# Reading a nanobody interface, one mutant at a time

The surface this nanobody covers is made of strands, neighbouring loops and part of a helix, with greasy side chains lying among charged ones. It belongs to an AMP-binding enzyme C-terminal domain-containing protein from rosids. Every structure and binding effect described here is computed, not measured.

Target sequence: MSSLYHVPPAELEALLLNHPDILDAAVIPFPDKEAGQCPMAYISRKPESDLSQKQVINFISEQVAPYKKIRKVAFIDSIPKTPSGKILRKDLIKLASSKL

Starting nanobody: QVQLVESGGGSVQAGGSLRLSCAASGRTDSLSMMAWFRQAPGKERENVAVIIIIGGPTYYAESVKGRFTISRDNAKNTVYLQMNSLKPEDTAVYYCAASSVISLEPTDPSKYDYWGQGTQVTVSS

This is the structural model for those sequences.
């Protein structure tokens, strides 16, 4: 727990959704050696988009302070949500964590 | 496009070990999950193990937990399946599979876009 910065997921999610090829987005904390945690995004893309992970990272990095930069992107077929539309962040965190 | 080539299959006595390899080539930097599936004669293809590329979490079919290990060599773009304590019921053609998109149903073969040709594993009693 060495991170000195908290980045609200909703702020980054709203910025990501401005991209025309991003249908849905969810941001979770991801372990980082230097910062303790950094933002990671799961992205659901339009079906025919060739949007890359690098392009997503660059898109958001131009709009935020350095500590808010997203360092990891994964594409996912759908963002897991409750019936009321709430993002199931615990499920996404489990997908990003090692398990042996 | 991505191509997957399996190797390491063969015949072994029950209790033995084999290590399968899956070499990925082409646009491998886009891959997000990889898996091993198997198909025995007269049965449907079933998931054996999954690895999620980001973060590295792994998933195993209940029938192989504790005996099989999926792992990845990032430098070689290669995924392995270490199979220990093999049983005759492990006899099957083993397939490597990959996707550029993570799925919440990673054991479903329809979620994988790329497949190898398969390698035969035969375990005799």

Numbering runs sequentially along each chain and follows no antibody scheme. Each mutant is made from the best design so far and compared with it, and only improvements are carried forward.

## V101K

Q: Binder V101, in CDR3, rests against target I76 and D77. Should we consider V101K a downgrade?

A: Yes, a predicted downgrade. Lysine keeps both contacts and adds target F75, but the salt bridge from binder K111 to target D77 disappears. A second positive charge may disturb that pairing.

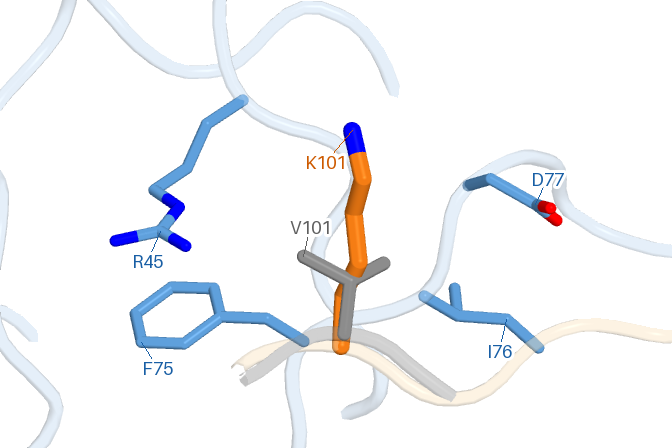
V101K beside target R45, F75, I76 and D77, with the old side chain gray, the new one orange and the target's residues blue. In every panel, a dashed line is a polar contact in that particular model; the text follows the consensus of the predictions, so the two can differ.

## I54R

Q: Binder I54, in CDR2, packs against target M40, K72 and A74. What does I54R do to the interaction?

A: It loosens it greatly in the prediction, and no reliable pose emerges. A long, positive side chain probably suits neither the greasy patch nor the like charge of target K72.

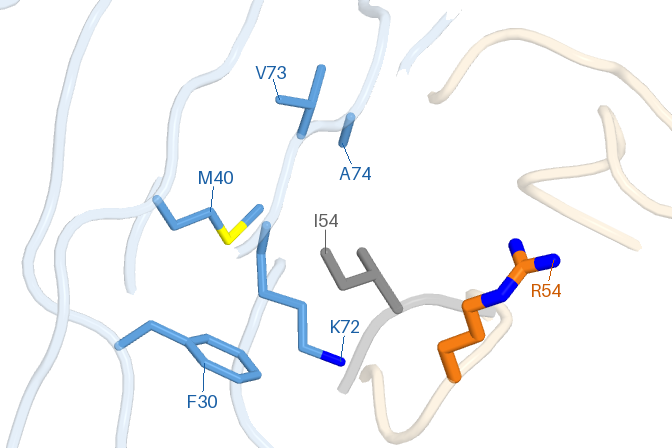
I54R laid onto the earlier design's pose, near target F30, M40, K72 and A74.

## I54D

Q: Does I54D, at the same contact with target M40, K72 and A74, cost us any binding?

A: Yes, binding is predicted to suffer. Aspartate only grazes target K72, and binder P57 loses target S97. With both charges faring badly, the position seems to need nonpolar packing.

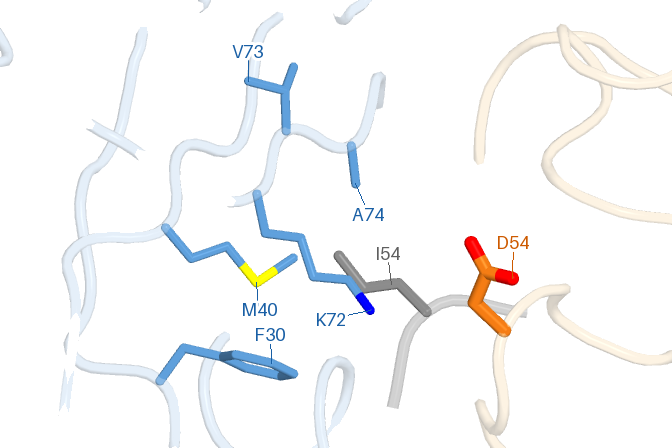
I54D near target F30, M40, K72 and A74.

## L104V

Q: Binder L104, in CDR3, lies against target I76 and P80. Does L104V retain, exceed or fall short of the current binding?

A: It is predicted to fall short. Valine touches target S78 and makes a backbone hydrogen bond to D77, but appears too short to reach I76 and P80.

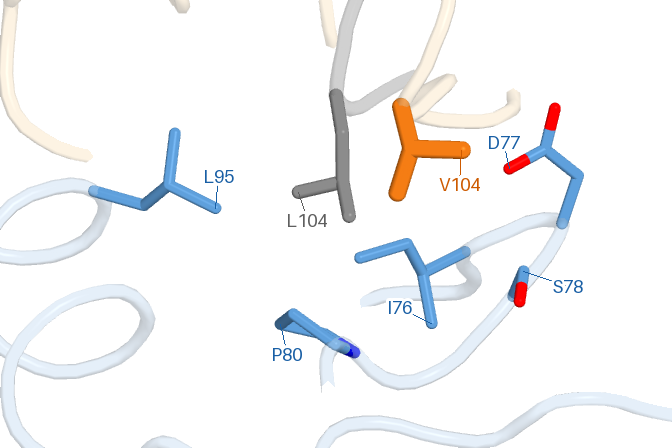
L104V near target I76, D77, S78 and P80.

## P57V

Q: Binder P57, in CDR2, sits on target L95 and S97. Is complex formation favoured or disfavoured by P57V?

A: Favoured, by prediction, and this becomes the best design so far. Valine keeps only target L95, so its contacts do not explain the gain. Removing proline's ring may let the loop settle differently.

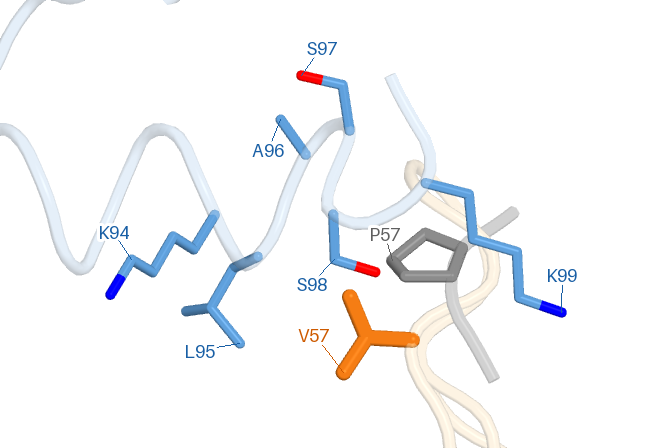
P57V near target K94, L95, A96 and S97.

## S100F

Q: Binder S100, in CDR3, just brushes target R45 and F75. With S100F, is binding predicted to drop?

A: No, it is predicted to stay about level, so serine stays. The ring only skims target F75 and apparently finds no pocket to fill.

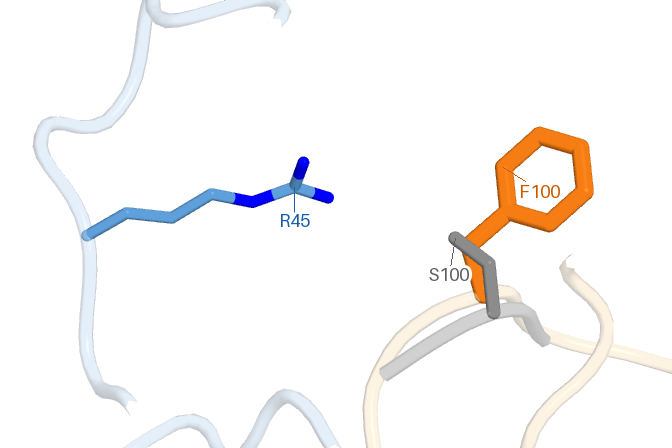
S100F near target R45.

## I54W

Q: Binder I54 now rests on target F30 and M40. Is I54W a downgrade from the best design so far?

A: Yes, a computed downgrade. Tryptophan keeps both partners and adds target K72, V73 and A96. Touching more is no guarantee of fitting better, and its bulk may crowd the patch.

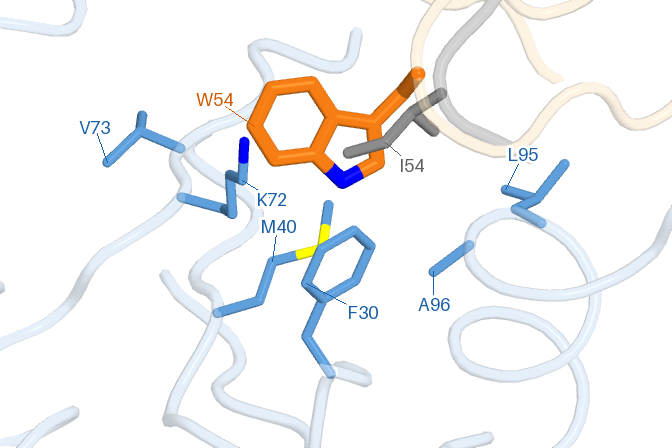
I54W near target F30, M40, K72, V73 and A96.

## G55I

Q: Binder G55, in CDR2, lightly touches target L95 through S98. What does G55I do to the interaction?

A: It is predicted to loosen it. Isoleucine reaches target F30, M40, Y42 and A96, and binder I52 gains L95. However, binder I54 loses target M40, and binder L104 loses the backbone hydrogen bond it now makes to target D77. The added side chain seems to displace its neighbours.

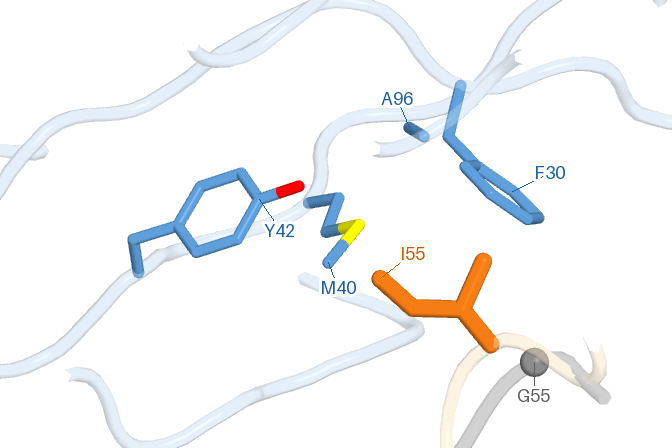
G55I, with the old binder laid onto the new pose, near target F30, M40, Y42 and A96.

## V57L

Q: Binder V57 contacts target L95. Does V57L cost us anything?

A: No, predicted binding roughly holds, and valine stays. Leucine keeps target L95 and adds K94, suggesting that either aliphatic side chain serves.

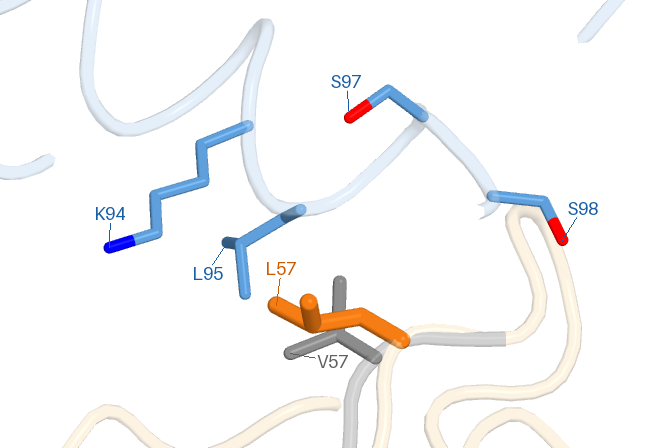
V57L near target K94, L95, S97 and S98.

## S32N, V57K and I102F

Q: Binder S32, in CDR1, grazes target Q53, and binder V57 contacts target L95. Binder I102, in CDR3, packs against target I76 and hydrogen-bonds backbone to backbone with F75 and D77. Do S32N, V57K and I102F together retain, exceed or fall short of the current binding?

A: They are predicted to fall far short, with no trustworthy pose. A charge beside target L95 or a ring at the backbone pairing could be responsible, but no substitution can be singled out.

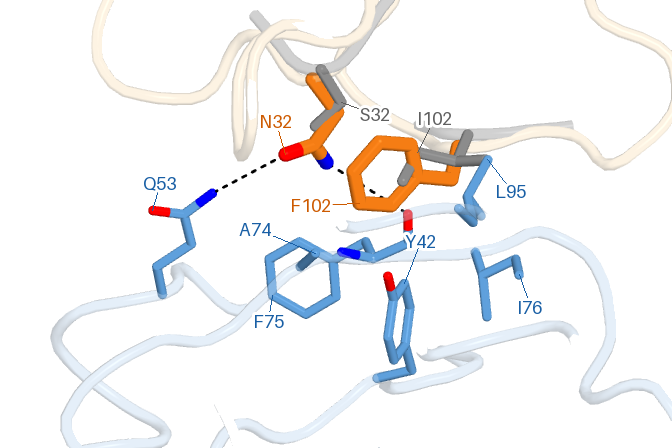
I102F and S32N near target Q53, F75, I76 and L95.

## S30E, S100P and E105T

Q: Binder S30, in CDR1, brushes target Q53, and binder S100 brushes target R45 and F75. Binder E105, in CDR3, has no steady partner. Do S30E, S100P and E105T together favour or disfavour the complex?

A: They favour it in the prediction, and all three are carried forward. Glutamate packs against target S52 and Q53 and hydrogen-bonds to the Q53 backbone. Proline skims target F75, while threonine has no lasting contact. The new bond may help, but the credit belongs to the group.

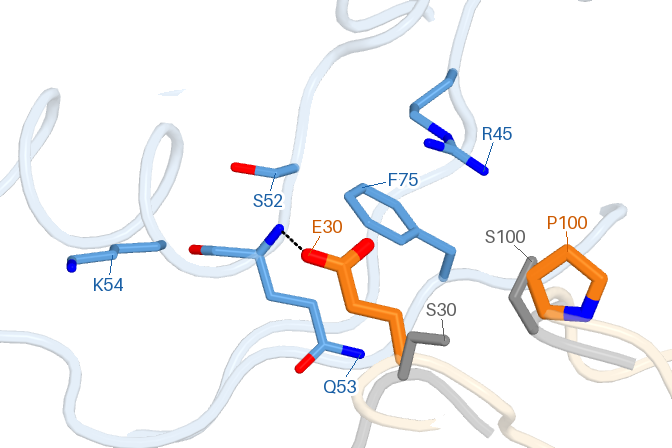
S30E and S100P near target R45, S52, Q53 and F75.

## V101T

Q: Binder V101 now lies along target F75, I76 and D77. Assuming V101T, is binding predicted to drop?

A: No, it is predicted to stay about level, and valine remains. Threonine keeps that packing and hydrogen-bonds to target R45, while binder L104 gains target S78. The bond may merely repay the cost of taking a hydroxyl out of water.

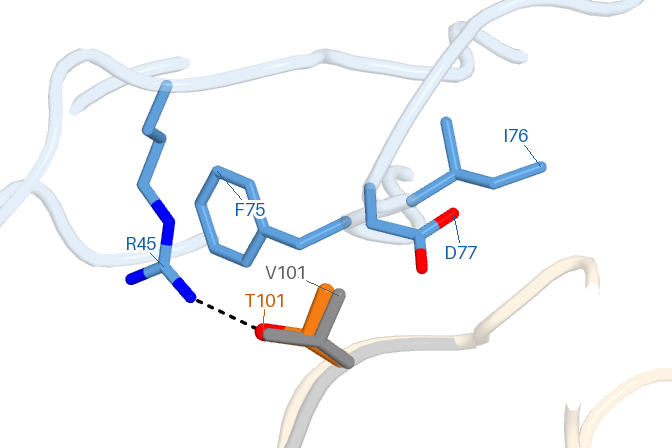
V101T near target R45, F75, I76 and D77.

## I102G

Q: Binder I102 pairs with the backbone of target F75 and D77 and packs against I76. Is I102G a downgrade?

A: Yes, a large predicted downgrade. The pairing survives, but the I76 packing goes. Binder G55 and L104 lose backbone hydrogen bonds to target S98 and D77 respectively, and contacts around target L95 reshuffle. The side chain probably steadies the whole interface.

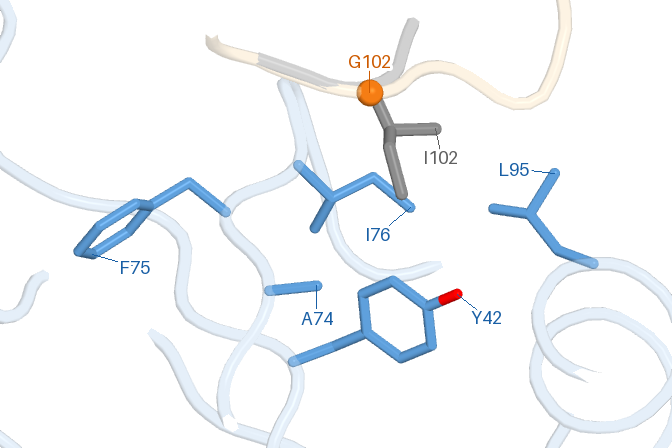
I102G near target Y42, F75, I76 and L95.

## I102L

Q: What does I102L do at the same contact with target F75, I76 and D77?

A: It loosens the modelled interaction. Leucine keeps the pairing and I76 and adds target Y42, while binder V57 gains target S97. Yet binder L104 again loses its bond to target D77. Isoleucine branches next to the backbone, which may better support a strand-like shape.

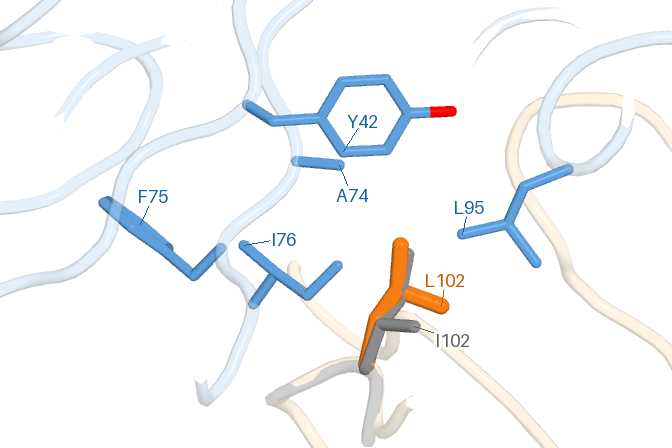
I102L near target Y42, F75, I76 and L95.

## I52L

Q: Binder I52, in CDR2, only just reaches target L95. Does I52L cost us binding?

A: Yes, a loss is predicted. Leucine packs more fully against target L95, so the contacts leave this result unexplained.

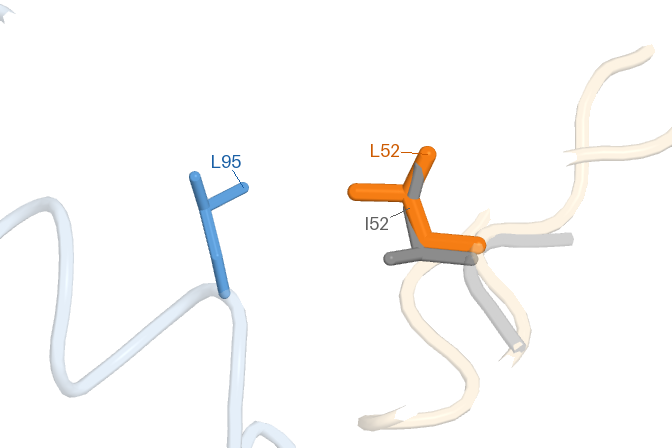
I52L near target L95.

## L104Y

Q: Binder L104 touches target P80 and makes a backbone hydrogen bond to D77. Does L104Y retain, exceed or fall short of the current binding?

A: It falls short in the prediction. Tyrosine contacts target I76, P80 and L95 but gives up the hydrogen bond. Since valine also does worse, leucine's intermediate size seems to suit this spot.

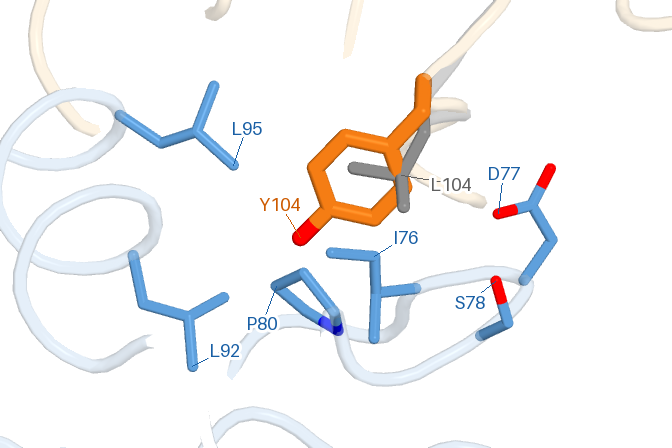
L104Y near target I76, D77, P80 and L95.

## G55Y, Y59E and P100K

Q: Binder G55 bonds backbone to backbone with target S98. Binder Y59, in CDR2, grazes target L95, and binder P100 grazes target F75. Do G55Y, Y59E and P100K together favour or disfavour the complex?

A: They strongly disfavour it, as computed. Y55 trades the S98 bond for packing on target F30, M40 and A96. E59 has no steady contact, and K100 skims target R45 and F75. Binder I54 loses target F30, binder V57 loses target L95, and binder L104 gains L95 but loses its D77 bond. This resembles the displacement seen with G55I, though any of the three may contribute.

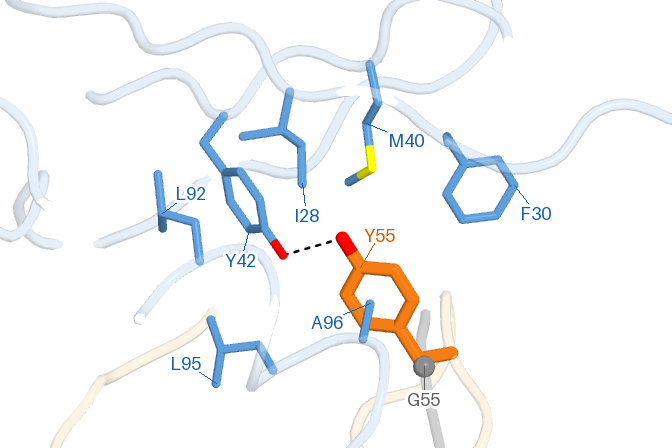
G55Y near target F30, M40, Y42 and A96.

## S32G

Q: Binder S32 lightly touches target Q53 and F75. With S32G, is binding predicted to drop?

A: No, it is predicted to rise, and the substitution is kept. Glycine makes no steady contact, so the contacts offer no explanation. It may give CDR1 room or flexibility.

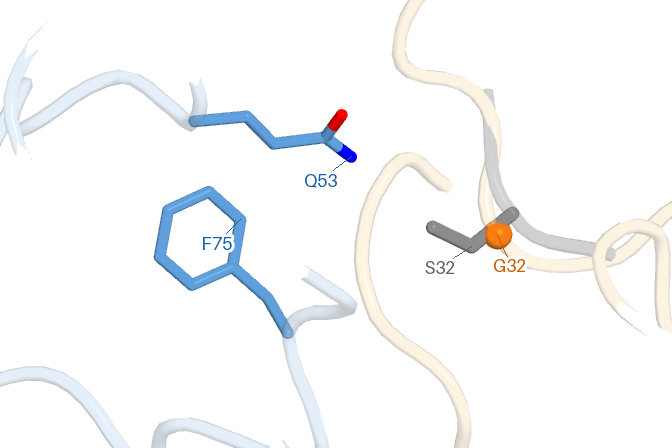
S32G near target Q53 and F75.

## What this target wants

The best design overall carries S30E, S32G, P57V, S100P and E105T. It has a confidently modelled interface and is predicted to bind far better than the start.

Final nanobody: QVQLVESGGGSVQAGGSLRLSCAASGRTDELGMMAWFRQAPGKERENVAVIIIIGGVTYYAESVKGRFTISRDNAKNTVYLQMNSLKPEDTAVYYCAASPVISLTPTDPSKYDYWGQGTQVTVSS

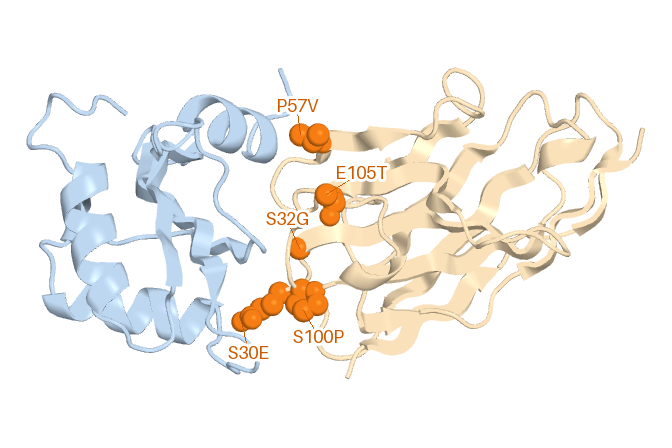
The final complex, with the target pale blue, the binder pale orange and side chains that differ from the start as orange spheres.

The predictions favour a CDR3 laid along target F75 to D77. Isoleucine at binder 102 pairs with that backbone and packs against target I76, with valine or threonine at 101 and leucine at 104. Binder S103, K111 and the L104 backbone all engage target D77.

In CDR2, they favour isoleucine at binder 54 against target F30 and M40, and glycine at 55 bonding to target S98. Target L95 is best met by isoleucine at 52 and valine or leucine at 57. In CDR1, they favour glycine at 32, while glutamate at 30 reaches target Q53 but is supported only as part of a group.

The predictions argue against charge at binder 54, lysine at 101, bulk at 54 or 55, and shrinking or reshaping 102 and 104. Extra contacts are a poor trade when they disturb the bonds to target D77.